# Substitutions in a minibinder against MntR

The target was the bacterial transcriptional regulator MntR.

Target sequence: MRLKEIPLSESHEDYLEIILDLEKTHKVARVKDIAERMGVQPAAVTGALKTLGVKRLIHYAPYRFITLTEKGTRIAREITRRHDILKDFLLRVLQVDAQRAEAAACRMEHAMDAQTIDKLLKFIKFIDNCPRTGSDWVQAFLNYCATDTKNPADCLSCLETCRHQYDGRDRTG

Starting binder: QTEQQRQLKELMKQVDEEFEYAERRFGGKDIDDFSDEEREDLEKLNEKSEEAFEEFWEENEDYVFDDDDQ

Predicted starting complex, target first:
């Protein structure tokens, strides 16, 4: 592949993600709407939009709705994908509260590449579907976190309990 | 600064000038209230803008933005 990667700031990636979301809801992406979502002044938005327009990631011109180019859409979709996978991991696997999970996912999505996110997604699927993790792995994890003392005997007891639950489920249905 | 960075700065200045022109020509008027002449003028402005972007990238197809070029 001959295409060069265009380096983007975390802020510009956030802009692309927000513009994509505004397009998906069938709303017009206007500077006012973007500024509200970003929590910034409209002047900051117009500066960022000019740069994104020059990078050919958005269509940005007077009296024209702000829309993503094909290239901008591909980048925005990848950032959105990273966000969603990270949020699911934090919320469902790590049991982080929703507000903290959203905030962390928003920051983490810029630091991770697609290959790392792919591995994370596979890990999530592994713990969801593998019998070796037990049927109540979420509860087991919460119990582990609530205990400051990590005793190997407790781990062995946990493994034996998981084995009985799995075997019982298979036999009793 | 490199010649590519100088040309980029000129392009960004032209974008600012296009917005300034639109404010003078249309006065912030709602696009729904534009006459046919005003709509045609807006289309010509947008075409000029796209031509400038295409010219920049034709001459600078290998340009890579620095992380600090935000």
């Amino acid at each position: 592949m001959r295409l060069k990667e265009i380096p983007l700031s975390e802020s510009h990636e956030d802009y692309l993600e927000i513009i994509l979301d505004l397009e998906k809801t069938h709303k017009v992406a206007r500077v006012k709407d973007i500024a509200e979502r970003m929590g910034v002044q409209p002047a900051a938005v117009t500066g960022a939009l000019k740069t994104l327009g020059v990078k050919r990631l958005i269509h940005y011109a007077p009296y024209r709705f702000i829309t993503l180019t094909e290239k901008g859409t591909r980048i925005a979709r990848e950032i959105t994908r990273r966000h969603d996978i990270l949020k699911d991991f934090l919320l469902r696997v790590l049991q982080v509260d929703a507000q903290r999970a959203e905030a962390a996912a928003c920051r983490m999505e810029h630091a991770m590449d697609a290959q790392t996110i792919d591995k994370l997604l596979k890990f999530i699927k592994f713990i969801d579907n593998c019998p070796r993790t037990g049927s109540d792995w979420v509860q087991a994890f919460l119990n582990y976190c609530a205990t400051d003392t990590k005793n190997p005997a407790d781990c062995l007891s946990c493994l034996e309990t998981c084995r009985h639950q799995y075997d019982g489920r298979d036999r009793t249905g | 600064q490199t010649e590519q960075q100088r040309q980029l700065k000129e392009l960004m200045k032209q974008v600012d000038e296009e917005f300034e022109y639109a404010e003078r020509r249309f006065g912030g008027k709602d696009i729904d209230d534009f006459s046919d002449e005003e709509r045609e003028d807006l289309e010509k402005l947008n075409e000029k803008s796209e031509e400038a972007f295409e010219e920049f990238w034709e001459e600078n197809e290998d340009y890579v933005f620095d992380d600090d070029d935000q």

All structures and outcomes here were computed rather than measured, with each substitution's effect inferred from a predicted complex.

## Step 1: K48R

Binder K48, in helix 2, had no steady contact with the target. Predicted engagement with K48R was comparable to that of the starting design, which remained the incumbent, or best design so far. Arginine kept the positive charge and likewise found no partner.

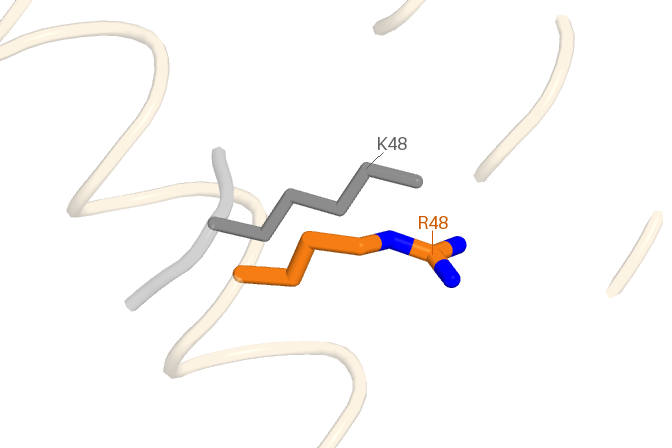
K48R, with the old side chain gray and the new one orange; target residues, blue in these close-ups, are too distant to appear. The close-ups each come from a single predicted structure, whose polar contacts are dashed; the text counts only contacts that most of the models share.

## Step 2: A22L, L42A, N46H

Binder A22, in helix 1, nestled against target P62 and Y63; in helix 2, L42 touched Y63 and N46 grazed A61 and P62. The model suggested that these substitutions lowered affinity, and they were dropped. No reliable pose emerged. Crowding at 22 or a cavity at 42 might be responsible, but neither was isolated.

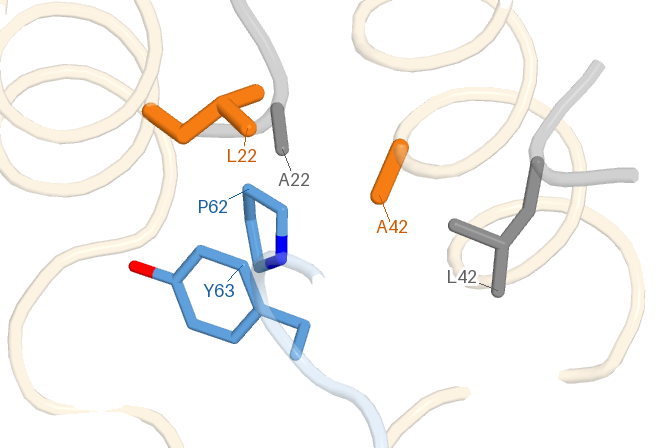
A22L and L42A beside target P62 and Y63.

## Step 3: F19Y, G28L, V64Y

Binder F19, in helix 1, lay against target Y60, A61 and P62. In the binder's loops, G28 hydrogen-bonded through backbone to target Y63, and V64 touched target P7. Relative to the incumbent, the trio weakened the predicted interaction and was discarded. With the pose uncertain and three sites altered, the cause was unresolved.

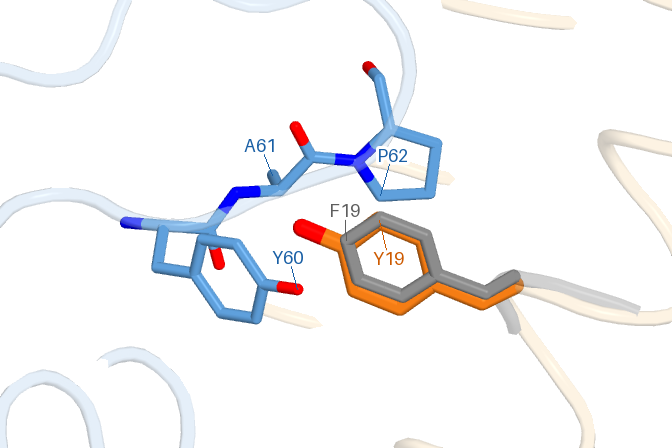
F19Y, laid onto the earlier design's pose, with target Y60, A61 and P62.

## Step 4: E61P

Binder E61, in the loop after helix 2, had no lasting target contact. E61P left the binder's predicted hold about as it was, and the incumbent stayed. Proline restricts the backbone, and the variant could not be placed confidently, so its apparent tolerance deserves caution.

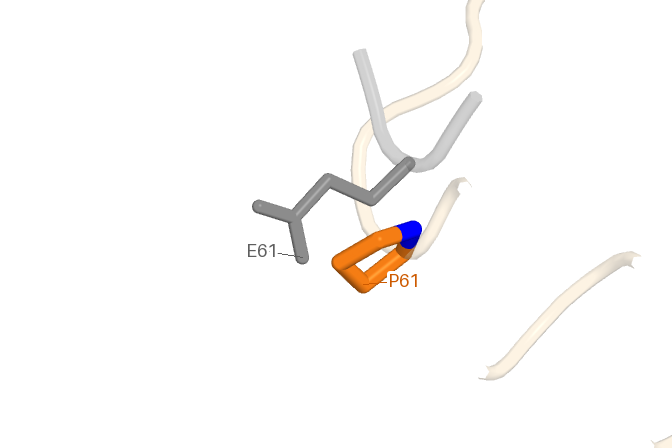
E61P, with no target residue close enough to draw.

## Step 5: D67F

Binder D67, in the C-terminal tail, only brushed target P7. Predicted binding went down with D67F, which was not kept. No dependable pose showed why, though a large hydrophobic ring may suit this charged tail poorly.

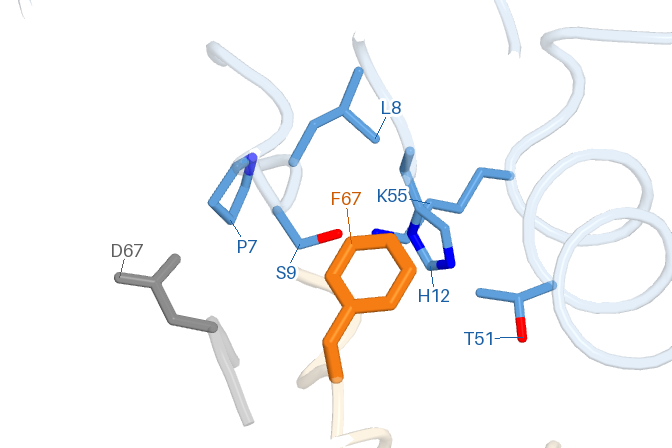
D67F, laid onto the earlier design's pose, near target P7, S9, H12 and K55.

## Step 6: F19Y

This step changed only binder F19, the ring resting on target Y60, A61 and P62. Predicted engagement fell below the incumbent's, and F19Y was rejected. The pose was uncertain, but tyrosine adds just a hydroxyl, suggesting that the site lacked room or a partner for it. This substitution could have sufficed for the loss in step 3.

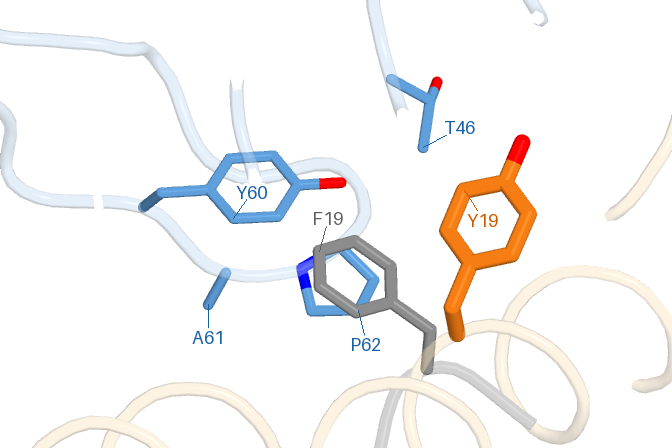
F19Y beside target T46, Y60, A61 and P62.

## Step 7: V15M, F19Y, L42M

Binder V15, in helix 1, leaned on target K50, while F19 covered target Y60 through P62 and L42 met target Y63. The model suggested lower affinity for the combination, so the incumbent stood. No trustworthy pose resulted. The methionines failed to rescue F19Y, but their own effects remained unknown.

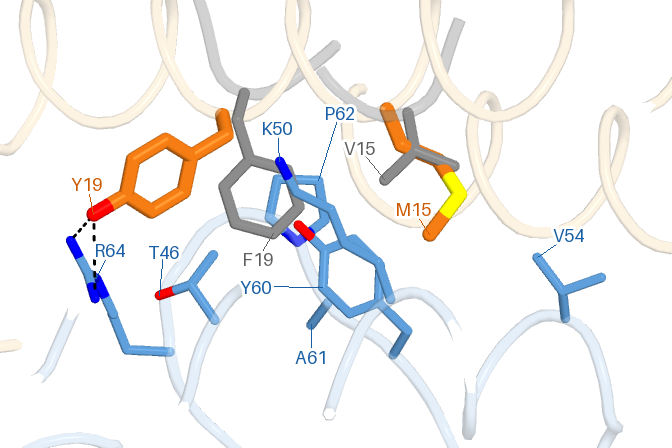
F19Y and V15M near target K50, V54, Y60, A61 and P62.

## Step 8: F19L, F34W, W57E

Binder F19 sat on target Y60 through P62, and loop residue F34 on target Y63. Binder W57, in helix 2, lay against target R56 and hydrogen-bonded to the backbone of target V54. Together the substitutions weakened the predicted interaction and were set aside. The pose was unresolved; glutamate cannot donate tryptophan's hydrogen bond, but any of the three might have contributed.

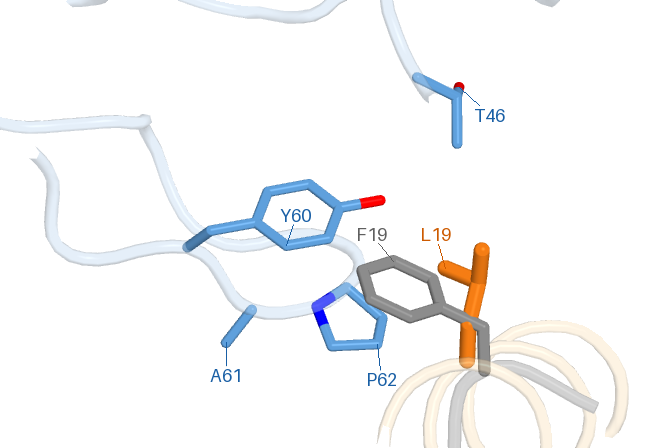
F19L beside target T46, Y60, A61 and P62.

## Step 9: E18L

Binder E18, in helix 1, skimmed target P62. E18L left the predicted hold about unchanged and was not adopted. Leucine also only skimmed P62. The pose shifted, with binder D16 gaining packing against target K50 and binder I31 leaving target Y63, changes that may have offset each other.

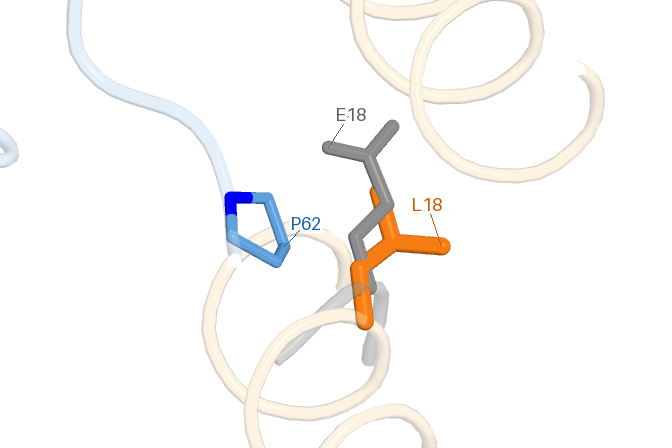
E18L beside target P62.

## Step 10: A22V

The methyl group of binder A22 fitted against target P62 and Y63. Predicted binding went down with A22V, so alanine stayed. There was no reliable pose. Valine is bulkier and less comfortable in helices, and a need for a small residue would also fit the leucine variant in step 2.

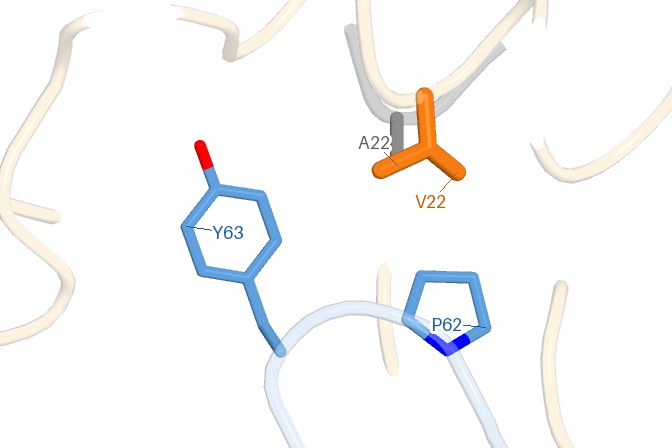
A22V beside target P62 and Y63.

## Step 11: E18Q, F26M, L42M

Binder E18 lay at the edge of target P62, while F26, in helix 1, and L42 both pressed on target Y63. These substitutions reduced predicted engagement and were dropped. The pose was doubtful. Flexible methionines may cradle tyrosine less well than the original pair, though no single substitution could be blamed.

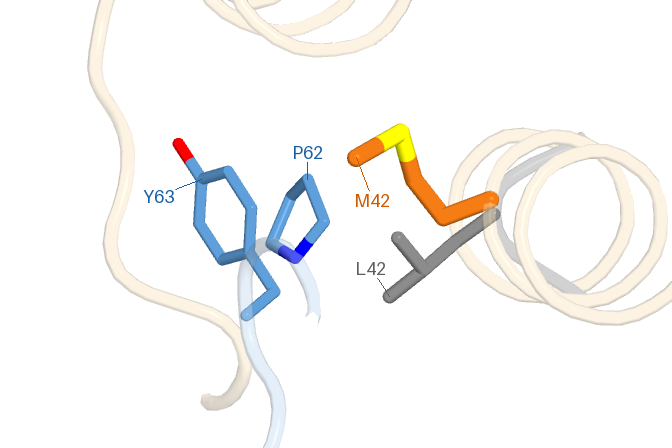
L42M, laid onto the earlier design's pose, with target P62 and Y63.

## Step 12: F19L

Binder F19, spanning target Y60, A61 and P62, was now replaced by leucine alone. The model suggested lower affinity, and phenylalanine was retained. No firm pose emerged. Since both leucine and tyrosine fared worse, the site probably needed a flat, wholly nonpolar ring.

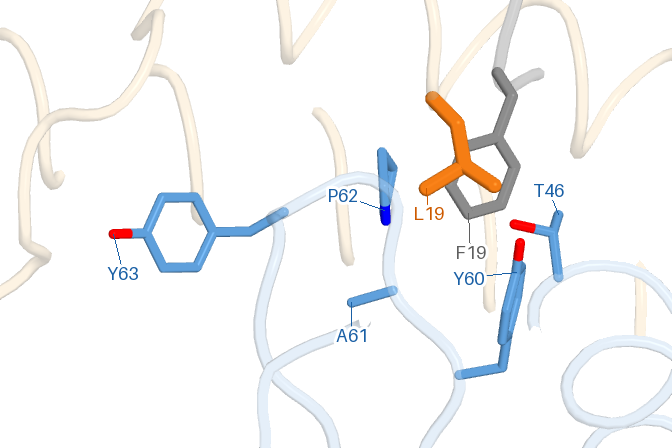
F19L near target Y60, A61, P62 and Y63.

## Step 13: S49H

Binder S49, in helix 2, made no consistent target contact. S49H strengthened the predicted interaction and became the incumbent. Histidine reached target A61, and binder F19 gained contact with target K50, although binder G28 lost its hydrogen bond to target Y63. The larger side chain probably filled a gap that serine could not span.

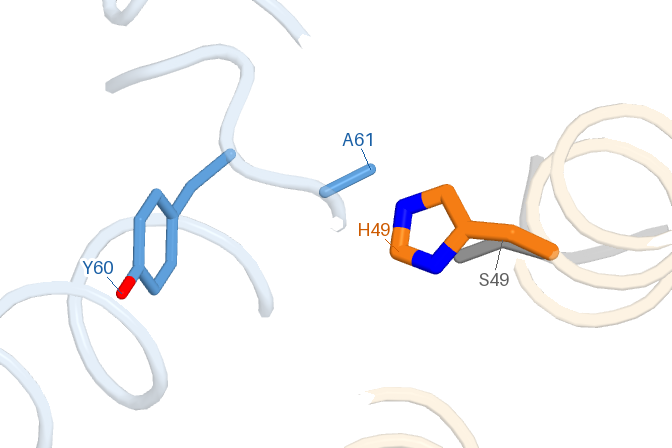
S49H beside target Y60 and A61.

## Step 14: V15I

Binder V15 rested against target K50. V15I tightened the predicted hold and was carried forward alongside H49. Isoleucine still met K50, and its extra carbon may have better covered the lysine's hydrocarbon stem. Binder D16 gained packing on K50 and binder D68 on target S9, while the binder's F19 left K50 and its I31 left target Y63.

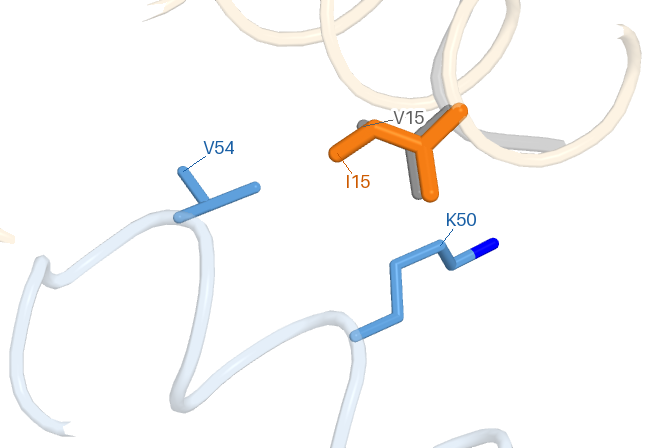
V15I beside target K50 and V54.

## Step 15: I15N, E18I, F19V

In the incumbent's helix 1, I15 touched target K50, E18 now rested on target P62, and F19 covered target Y60 through P62. Predicted binding fell sharply with these substitutions, and none was kept. No credible pose remained. Making position 15 polar while removing the ring at 19 plausibly stripped neighboring hydrophobic contacts, though the individual effects were not separated.

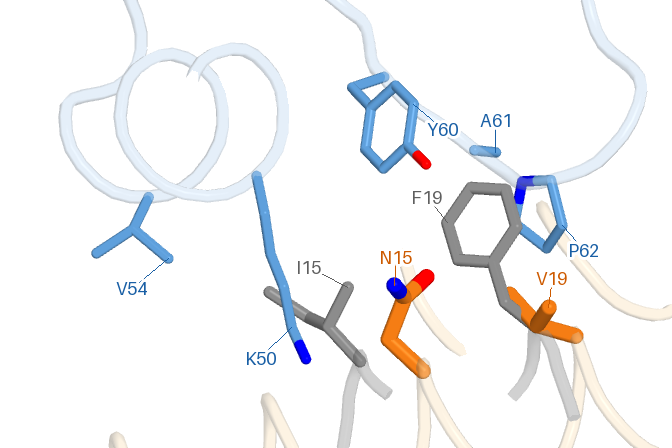
I15N and F19V near target K50, V54, Y60, A61 and P62.

## Step 16: E18R, K44E, F53I

Binder E18 touched target P62. In helix 2, K44 had no steady target partner, and F53 lay across target G53, V54 and R56. Predicted engagement improved greatly, and the triple variant became the incumbent.

R18 only grazed P62, E44 had no steady contact, and I53 held just V54. Binder N46 gained a hydrogen bond to the backbone of target P62, and binder F19 regained target K50. Packing was lost between binder L8, M12 and D16 and target V54, T51 and K50, respectively. A smaller residue at 53 may have let helix 2 settle differently, but the contacts did not explain so large a gain, and no substitution was tested alone.

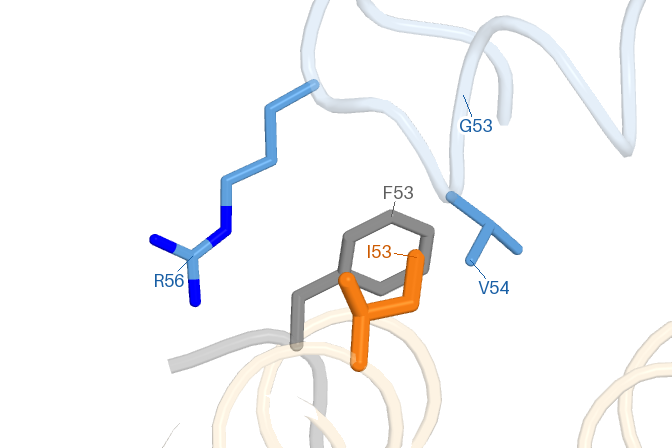
F53I beside target G53, V54 and R56.

## Step 17: E20A

Binder E20, in helix 1, had no persistent target contact. The model suggested that E20A left affinity about where it was, so the incumbent stayed. Alanine made no steady contact either, consistent with a position outside the interface.

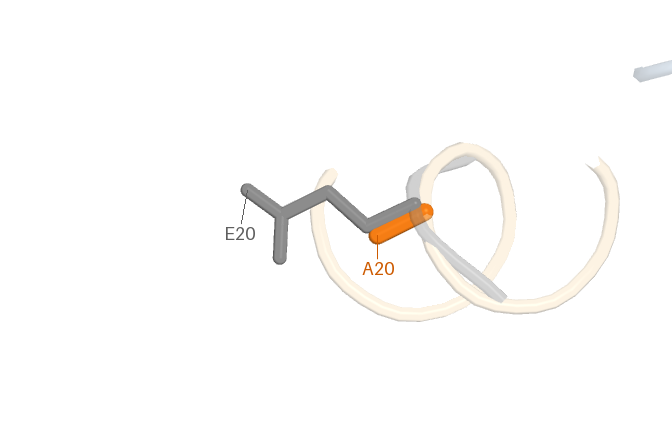
E20A, with no target residue close enough to draw.

## What MntR wants from a binder

The best design came from step 16 and carried V15I, E18R, K44E, S49H and F53I. Its interface was confidently modelled, and its predicted binding far exceeded that of the start.

Final binder: QTEQQRQLKELMKQIDERFEYAERRFGGKDIDDFSDEEREDLEELNEKHEEAIEEFWEENEDYVFDDDDQ

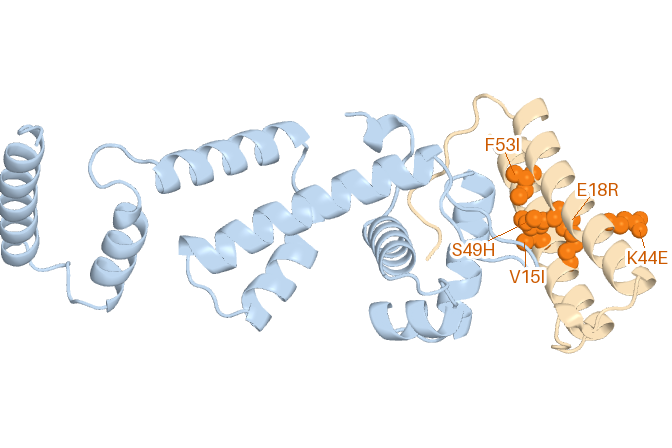
The final complex, with the target pale blue, the binder pale orange and side chains that differ from the start as orange spheres.

The predictions favored a close fit around the target's Y60 to Y63 loop: phenylalanine at binder position 19, a small alanine at 22, and histidine at 49, which in the final model touched target A61 and hydrogen-bonded to the backbone of target Y60. Binder F26, F34, L42 and L45 supplied hydrophobic cover for target P62 and Y63, supported by hydrogen bonds from binder N46 and K29.

At target K50, the predictions favored isoleucine at binder position 15, with binder M12 alongside and D16 forming a salt bridge. Target V54 was met by the binder's hydrophobic L11, I53, W57 and F65, while acidic binder E54 and D68 paired with target R56 and K55, respectively. Most of these supporting residues were never varied alone.

The predictions argued against tyrosine or leucine at binder position 19, added bulk at 22 and phenylalanine at 67. Single substitutions at 20, 48 and, less certainly, 61, all outside the interface, offered no predicted gain.